Student: The target is a pseudouridine synthase from Ligilactobacillus: MYMRLDKFLSQTGKFTRAEAKKVIKAKRVRLNDEVVKDGKIKINEESDKIFLDGELLALNNKEVYYMLNKPAGVVSATRDDKDKTVIDLINFPGRKEDLFPVGRLDKETTGLLIITNDGKFAHDIISPKKHVSKTYEAVVTGKISEKEVKIFSQGMELSNGDKLQPAQLDIISYSEKDDTSKVRVIIHEGKYHQVRRMFGAVSQRVLELDRVKIGLLELDDTLERGEYRELTEEELNLIK

The starting design is a 69-residue minibinder: MTLEEAEEKIEALTSEQFEDLEDRAQDIADELGIEGPVKGVMQILELLNKLEEFEIDENGKLITAEEMQ

In silico complex, binder last:
């Protein structure tokens, strides 16, 4: 496995990436038997030996993968000047600034969100080439019927010209008292506000939206809103 | 280019192209004195939002305003 030298130094837990670059430029780092000055060189983390001031360094980073049951009112961002972020909910023993959400859920959308410090993992999961499914449960205005199921299954064109892939719509229940429907929606893409816009196109409004599944990964039903835990190895294998 | 255009391009990159972009974005942040890591699509977009002008080509190469002249 190859990585940049400056990235390796930052993953020892002693330096930021910027600090690592300065340490390398100060000629304090040896790659095997040679002093190196360029942090951009690639090293083989399995076979190369990296020394700082003569002392052998080892990786001291742990990739983490949290399952968060995202509460409403919290933004899917690393930082935000006005609103609490999903990162603010995590009590992480390492460098909290290394954490970020995998994809986004709208501020008022709840449910399954992965939090990680692994950029490649996050990118690979959200890549449109994978067409990873997302399953939502929603409460919407009105009575949803087989008419809407058929419309969703055929692929929709939204008002801005976005042409959607076929989606699955399951009707869970209808509340005559509230004139609302509970539904499940499975989509294979992640366009901006997609589920909300889909119901808007059939003249209904989403009142509650909860992501319950990403691909084969299901939200743990024992997690309350705002709670999180690490993914198990089995769960990681479901979304890799 | 716009942040929306950038997000779509970044998400479509190969894993190798993405890792190179991530490293380049971190280099730019460090050169500009912007604190913190630049990891993942979200943090790359946060960095790009701080740039005056940028482009990302089809191979994921980030081109800054200085490089465009």
């Amino acid at each position: 496995m190859y990585m940049r030298l400056d990235k390796f130094l930052s993953q020892t837990g002693k330096f930021t990436r910027a600090e690592a670059k300065k340490v390398i430029k100060a000629k304090r780092v040896r790659l095997n038997d040679e002093v190196v000055k360029d942090g951009k060189i690639k090293i083989n983390e399995e076979s190369d030996k990296i020394f700082l001031d003569g002392e052998l360094l080892a990786l001291n980073n742990k990739e983490v993968y949290y399952m968060l049951n995202k509460p409403a009112g919290v933004v899917s961002a690393t930082r935000d000047d006005k609103d609490k972020t999903v990162i603010d909910l995590i009590n992480f023993p390492g460098r909290k600034e290394d954490l970020f959400p995998v994809g986004r859920l709208d501020k008022e959308t709840t449910g399954l969100l992965i939090i990680t410090n692994d950029g490649k993992f996050a990118h690979d999961i959200i890549s449109p080439k994978k067409h990873v499914s997302k399953t939502y449960e929603a409460v919407v205005t009105g009575k949803i019927s087989e008419k809407e199921v058929k419309i969703f299954s055929q692929g929709m064109e939204l008002s801005n010209g976005d042409k959607l892939q076929p989606a699955q719509l399951d009707i869970i229940s209808y509340s005559e008292k509230d004139d609302t429907s509970k539904v499940r929606v499975i989509i294979h893409e992640g366009k901006y506000h997609q589920v909300r816009r889909m119901f808007g196109a059939v003249s209904q409004r989403v009142l509650e939206l909860d992501r319950v599944k990403i691909g084969l990964l299901e939200l743990d039903d024992t997690l309350e809103r705002g709670e999180y835990r690490e993914l198990t190895e089995e769960e990681l294998n479901l979304i890799k | 280019m716009t942040l929306e255009e950038a997000e779509e391009k970044i998400e479509a990159l190969t894993s190798e192209q993405f890792e190179d972009l991530e490293d380049r974005a971190q280099d730019i942040a460090d050169e500009l004195g912007i604190e913190g890591p630049v990891k993942g699509v979200m943090q790359i977009l946060e960095l790009l939002n701080k740039l005056e002008e940028f482009e990302i080509d089809e191979n994921g190469k980030l081109i800054t305003a200085e490089e465009m002249q």

What does the site look like?

Tutor: The structures and binding changes here all come from computation, not from experiment. Binder helix 1 runs along the target's His123 to Lys129 stretch and reaches its Arg104. Helix 2 rests Phe18 on target Gly119 and His123, and presents Asp23, Asp27 and Asp30 to a basic target patch of Arg4, Arg17, Lys21 and Lys40. The following loop and helix 3 meet target Glu97, Asp98 and Phe100.

Student: What does A12G/E19L do, in helices 1 and 2?

Tutor: It is predicted to destabilize the complex, so the starting design remains the parent. Binder Ala12 makes a backbone hydrogen bond to target Lys129, and Glu19 grazes target Lys120. The mutant has no reliable placement. Glycine may loosen the helix, and leucine removes a charge near a lysine, but their effects cannot be separated.

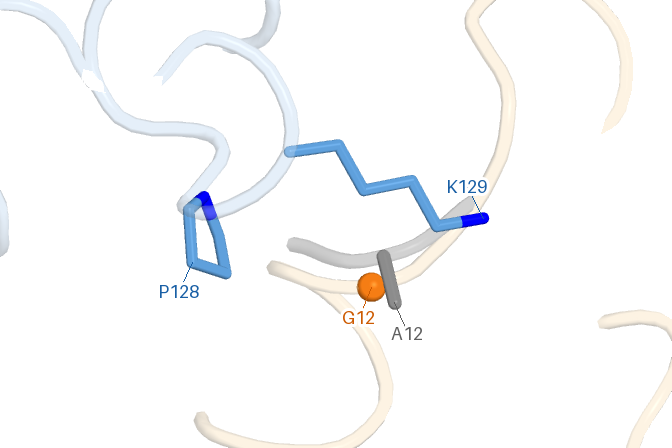
A12G, with the old side chain in gray, the new residue in orange, and target Pro128 and Lys129 in blue. Dashes in these pictures mark polar contacts in a single prediction; the text counts only contacts that most of the models share.

Student: And I44F, in helix 3?

Tutor: The prediction is a less stable complex. Binder Ile44 has no lasting target contact, and the mutant's position is uncertain, so contacts offer no explanation. Perhaps the larger ring disturbs the binder's own packing.

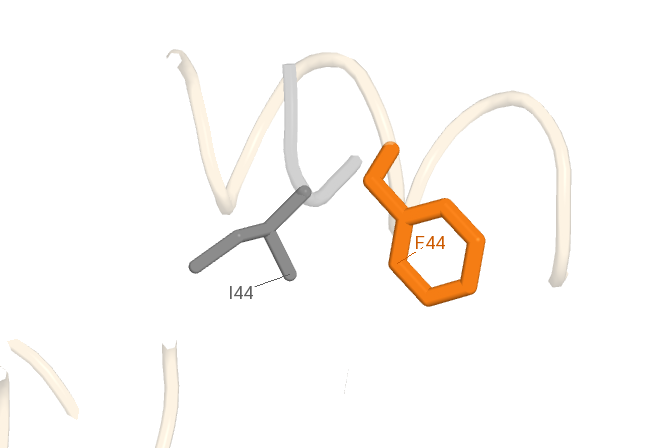
I44F, with no target residue near enough to draw.

Student: What about K39V, in the loop?

Tutor: Predicted stability is about unchanged, and the parent stays. Valine keeps binder Lys39's contact with target Phe100 but loses its salt bridge to target Asp98. Meanwhile, binder Glu46 pairs with target Arg79, so the lost bridge may be dispensable or compensated.

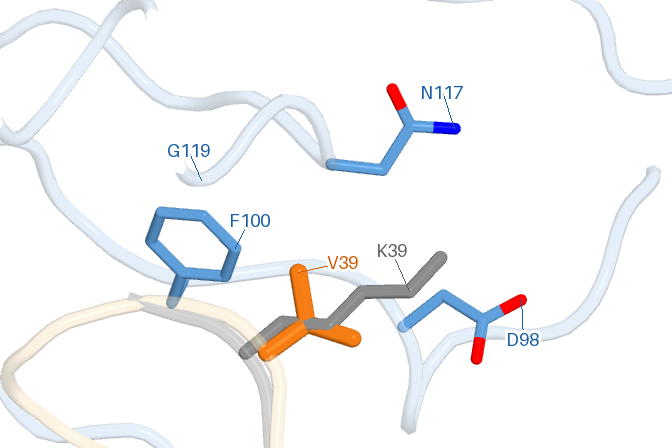
K39V beside target Asp98, Phe100, Asn117 and Gly119.

Student: How does I10L/L13N fare?

Tutor: This pair is expected to destabilize the complex. Binder Ile10 in helix 1 and Leu13 just beyond both hydrogen-bond to target His123 through their backbones. Their hydrophobic side chains may hold that backbone in place, although there is no dependable mutant structure to check.

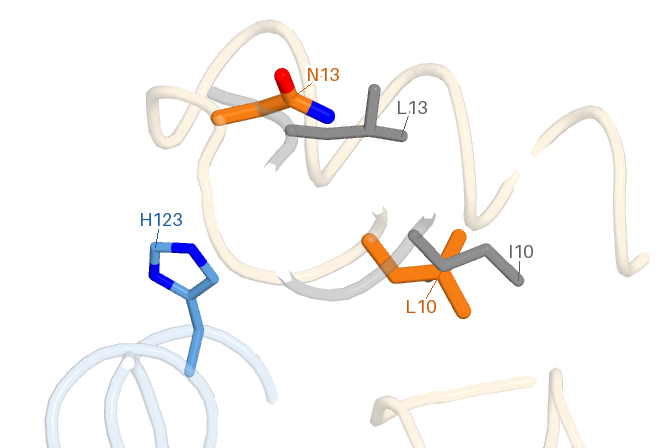
I10L/L13N beside target His123.

Student: What happens with E7Q/E46L?

Tutor: The modelled complex is destabilized. In the parent, Glu7 in helix 1 forms a salt bridge with target Arg104, and Glu46 in helix 3 brushes target Thr78. The new contacts are uncertain. Glutamine cannot supply that bridge's charge, but either mutation could be responsible.

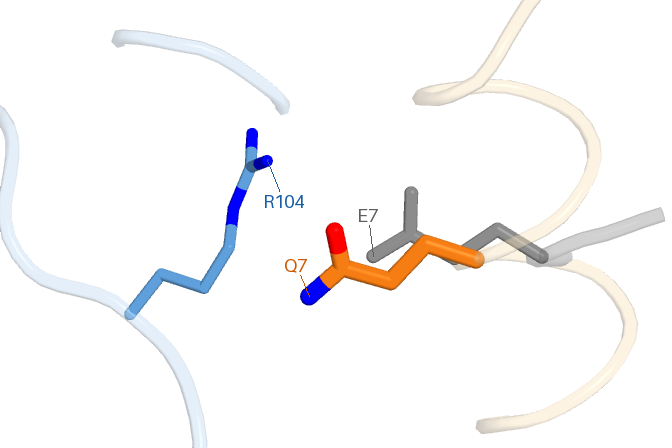
E7Q beside target Arg104.

Student: And S15N/D27E, both in helix 2?

Tutor: Together they are predicted to destabilize the complex. Binder Ser15 lies against target Lys120 and hydrogen-bonds to Asp124. Binder Asp27 forms salt bridges with target Arg4, Lys21 and Lys40, despite the like charge of Asp6 nearby. Longer side chains may fit these polar sites poorly, though the mutant cannot be placed confidently.

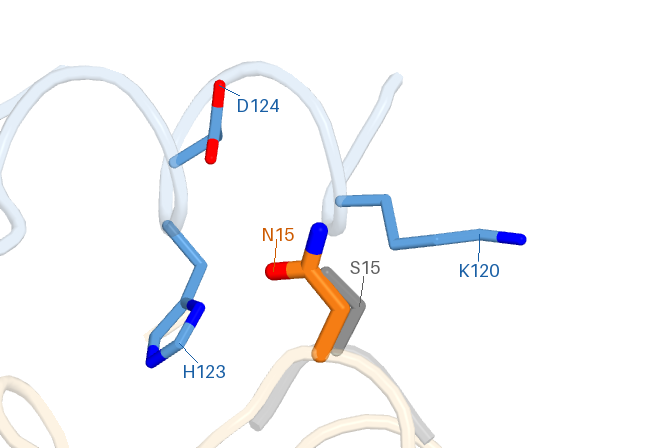
S15N beside target Lys120, His123 and Asp124.

Student: What does D27T/E46R do?

Tutor: It also destabilizes the computed complex, leaving the binding geometry unclear. Threonine removes binder Asp27's charge from the basic patch, while arginine reverses the charge near target Thr78 and Arg79. Both are plausible electrostatic costs, and neither is isolated.

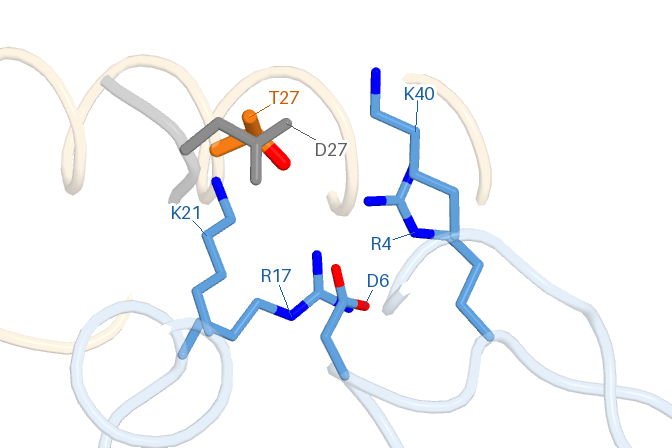
D27T among target Arg4, Asp6, Arg17, Lys21 and Lys40.

Student: How about E11I/K39N?

Tutor: This design is predicted to stabilize the complex and becomes the parent. In helix 1, binder Glu11 touches target Ile126, whereas isoleucine reaches Pro128 too, a reasonable match for that nonpolar surface. Binder Asn39 stays against target Phe100 and gives up the salt bridge to Asp98. The credit belongs to the pair.

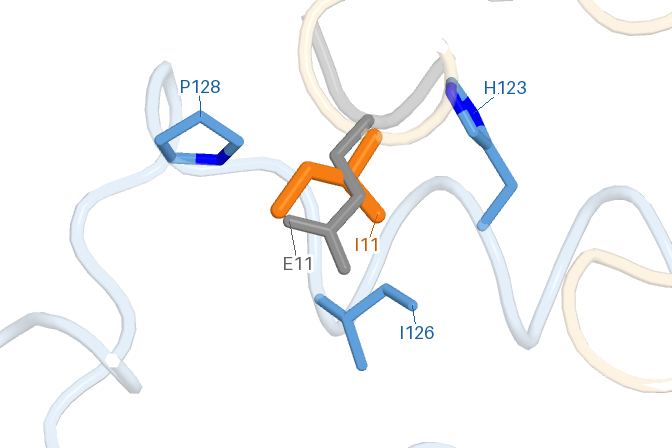
E11I beside target His123, Ile126 and Pro128.

Student: What does E22V/Q43H do to that parent?

Tutor: It stabilizes the modelled complex, and both mutations carry forward. In helix 2, binder Glu22's salt bridge to target Lys7 gives way to valine's faint contact with Arg17. In helix 3, binder His43 keeps glutamine's hydrogen bond to the target's Glu97 backbone and its contact with Phe100, and adds packing against Asp98. Elsewhere, binder Leu13 loses its bond to target His123, and binder Val41 leaves target His123 and Ile126. With so many losses, the contacts do not clearly explain the gain.

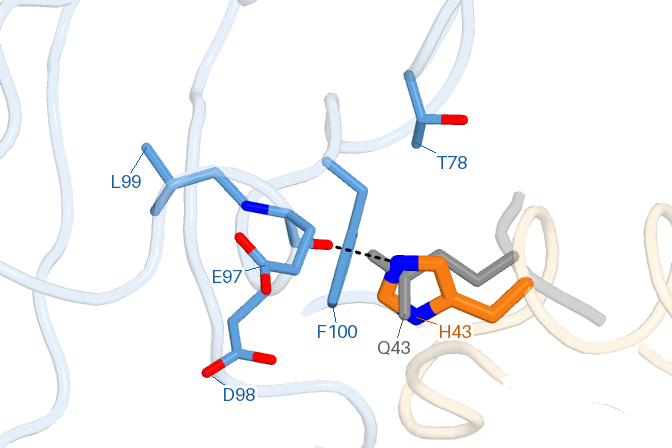
Q43H among target Thr78, Glu97, Asp98, Leu99 and Phe100.

Student: And I11A/H43Q?

Tutor: The complex is predicted to be about as stable, so the parent stands. Binder Ala11 retains target Ile126 but loses isoleucine's contact with Pro128 and the backbone hydrogen bond it makes to Ser127 in this parent. Binder Gln43 keeps target Glu97 and Phe100 but loses Asp98. Those extra contacts seem inessential, which cautions against crediting histidine alone for the previous gain.

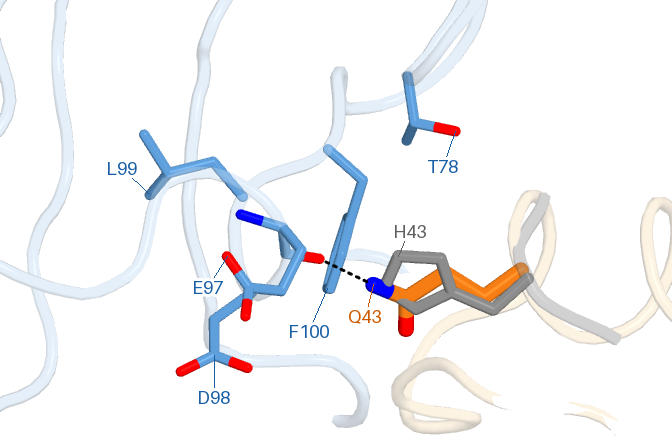
H43Q among target Thr78, Glu97, Asp98, Leu99 and Phe100.

Student: What comes of I10N/G40I?

Tutor: It is predicted to destabilize the complex severely. The parent's Ile10 bonds through its backbone to target His123, and its loop residue Gly40 skims target Phe100 and Gly119. No trustworthy arrangement emerges for the mutant. Asparagine may weaken hydrophobic packing, or isoleucine may crowd a turn suited to glycine.

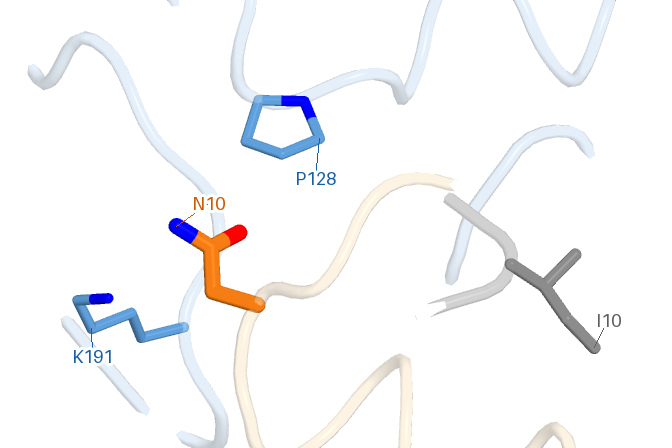
I10N, laid onto the earlier design's pose, with target Pro128 and Lys191.

Student: What about A12N alone?

Tutor: Computed stability hardly moves, and alanine stays. Binder Asn12 preserves the backbone hydrogen bond to target Lys129 and adds contact with Pro128. Since the bond uses the main chain, it plausibly survives some changes of side chain.

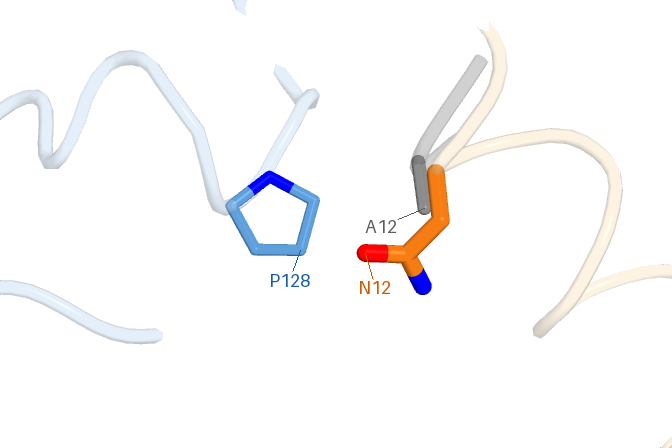
A12N beside target Pro128.

Student: And Q26K, in helix 2?

Tutor: Lysine is expected to destabilize the complex. Binder Gln26 rests against target Arg17, but lysine only grazes that residue and target Lys7. Binder Asp23 and Asp27 also lose their respective salt bridges to target Arg17 and Lys21, and binder Asp30 leaves target Ala18. A positive charge facing this basic patch probably unsettles the neighbouring pairs.

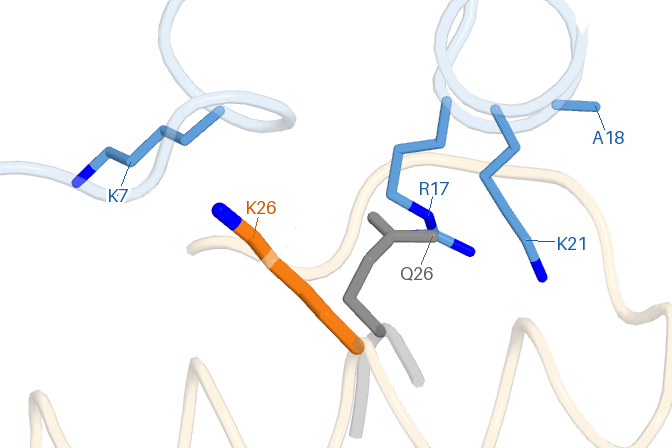
Q26K among target Lys7, Arg17, Ala18 and Lys21.

Student: What does I11A do by itself?

Tutor: It leaves predicted stability much the same, and the parent keeps isoleucine. Alanine again holds target Ile126 while losing Pro128 and the bond to Ser127. Binder Glu19 and Asp30 also lose their packing on target Lys120 and Ala18, respectively. A large side chain seems unnecessary at position 11.

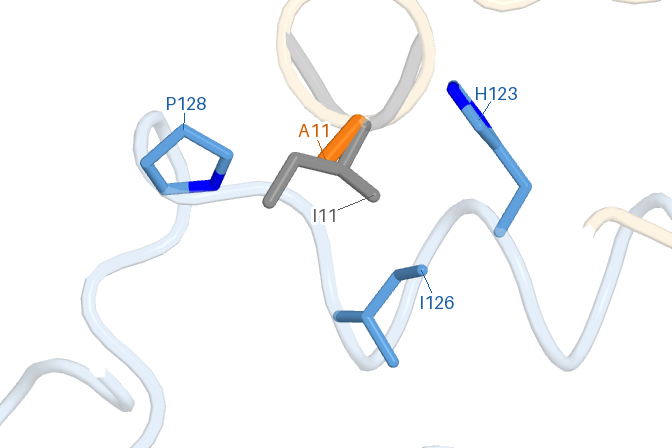
I11A beside target His123, Ile126 and Pro128.

Student: How does M42P fare, in helix 3?

Tutor: Proline is predicted to stabilize the complex, giving a new parent. Binder Met42 lies against target Pro101 and Arg104, whereas Pro42 sits on target Phe100. Proline is often tolerated near the start of a helix, where its missing amide hydrogen matters less. Here it may stiffen the backbone while offering a compact nonpolar ring to the aromatic one.

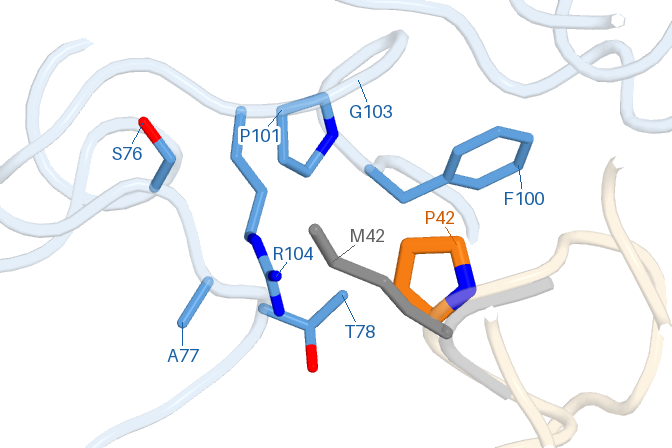
M42P with nearby target residues, including Phe100, Pro101 and Arg104.

Student: And P37A, in the loop?

Tutor: The modelled complex is neither clearly stabilized nor destabilized, so proline stays. Binder Pro37 touches target Glu97 and Asp98, and alanine keeps only the latter. In possible compensation, binder Asn39 gains a hydrogen bond to the target's Asp98 backbone and contact with Phe100, while binder His43 bonds to the target's Leu99 backbone.

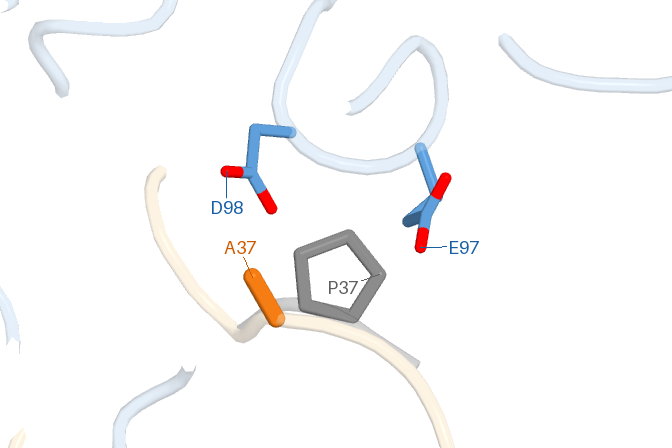
P37A beside target Glu97 and Asp98.

Student: What about G36M, in the same loop?

Tutor: It is predicted to stabilize the complex and is kept. Neither glycine nor methionine contacts the target consistently. However, binder Ile11 gains a backbone hydrogen bond to target His123, and binder Asn39 gains a bond to the target's Asp98 backbone and packing against Phe100. The effect may be indirect, perhaps through a less flexible loop.

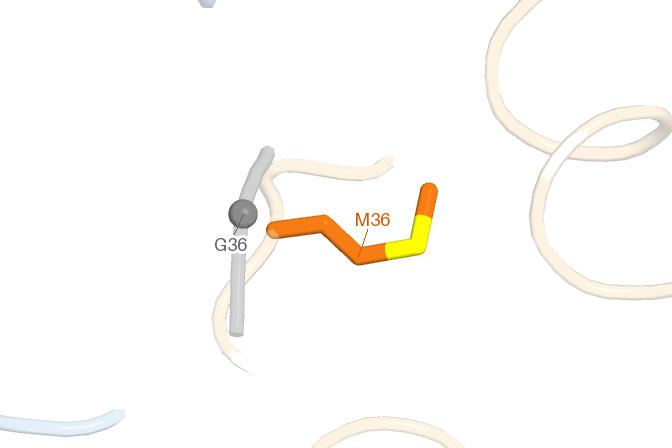
G36M, with no target residue close enough to show.

Student: Which design is best overall?

Tutor: The one carrying E11I/E22V/G36M/K39N/M42P/Q43H. Its interface is modelled with confidence, and its complex is predicted to be far more stable than the starting one. Its sequence is: MTLEEAEEKIIALTSEQFEDLVDRAQDIADELGIEMPVNGVPHILELLNKLEEFEIDENGKLITAEEMQ

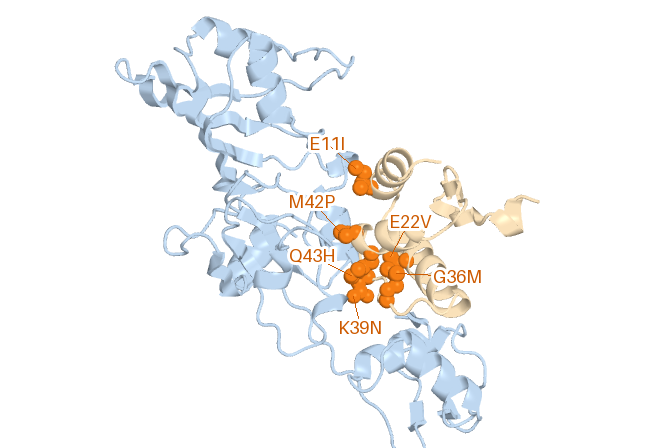
The whole final complex, with the target pale blue, the binder pale orange, and side chains that differ from the start as orange spheres.

Student: So what does this target want from a binder?

Tutor: The predictions favor keeping acidic side chains opposite its basic ones: binder Asp23, Asp27 and Asp30 at the basic patch, Glu7 at target Arg104, and Glu46 at target Arg79. Binder residues 10 to 12 supply backbone hydrogen bonds to target His123 and Lys129, with isoleucine retained at 10, isoleucine or alanine at 11, and alanine or asparagine at 12. Nearby, the binder's small polar Ser15 and aromatic Phe18 persist, though neither is tested alone.

Around target Phe100 and the adjoining backbone, the favored binder has Asn39, Pro42 and a hydrogen-bonding histidine or glutamine at 43, with Met36 apparently helping indirectly. The predictions argue against lysine at 26 and phenylalanine at 44. More tentatively, because the evidence comes from paired mutations, they discourage replacing binder Glu7, Ile10 or Asp27, placing glycine at 12, or adding bulk at Gly40.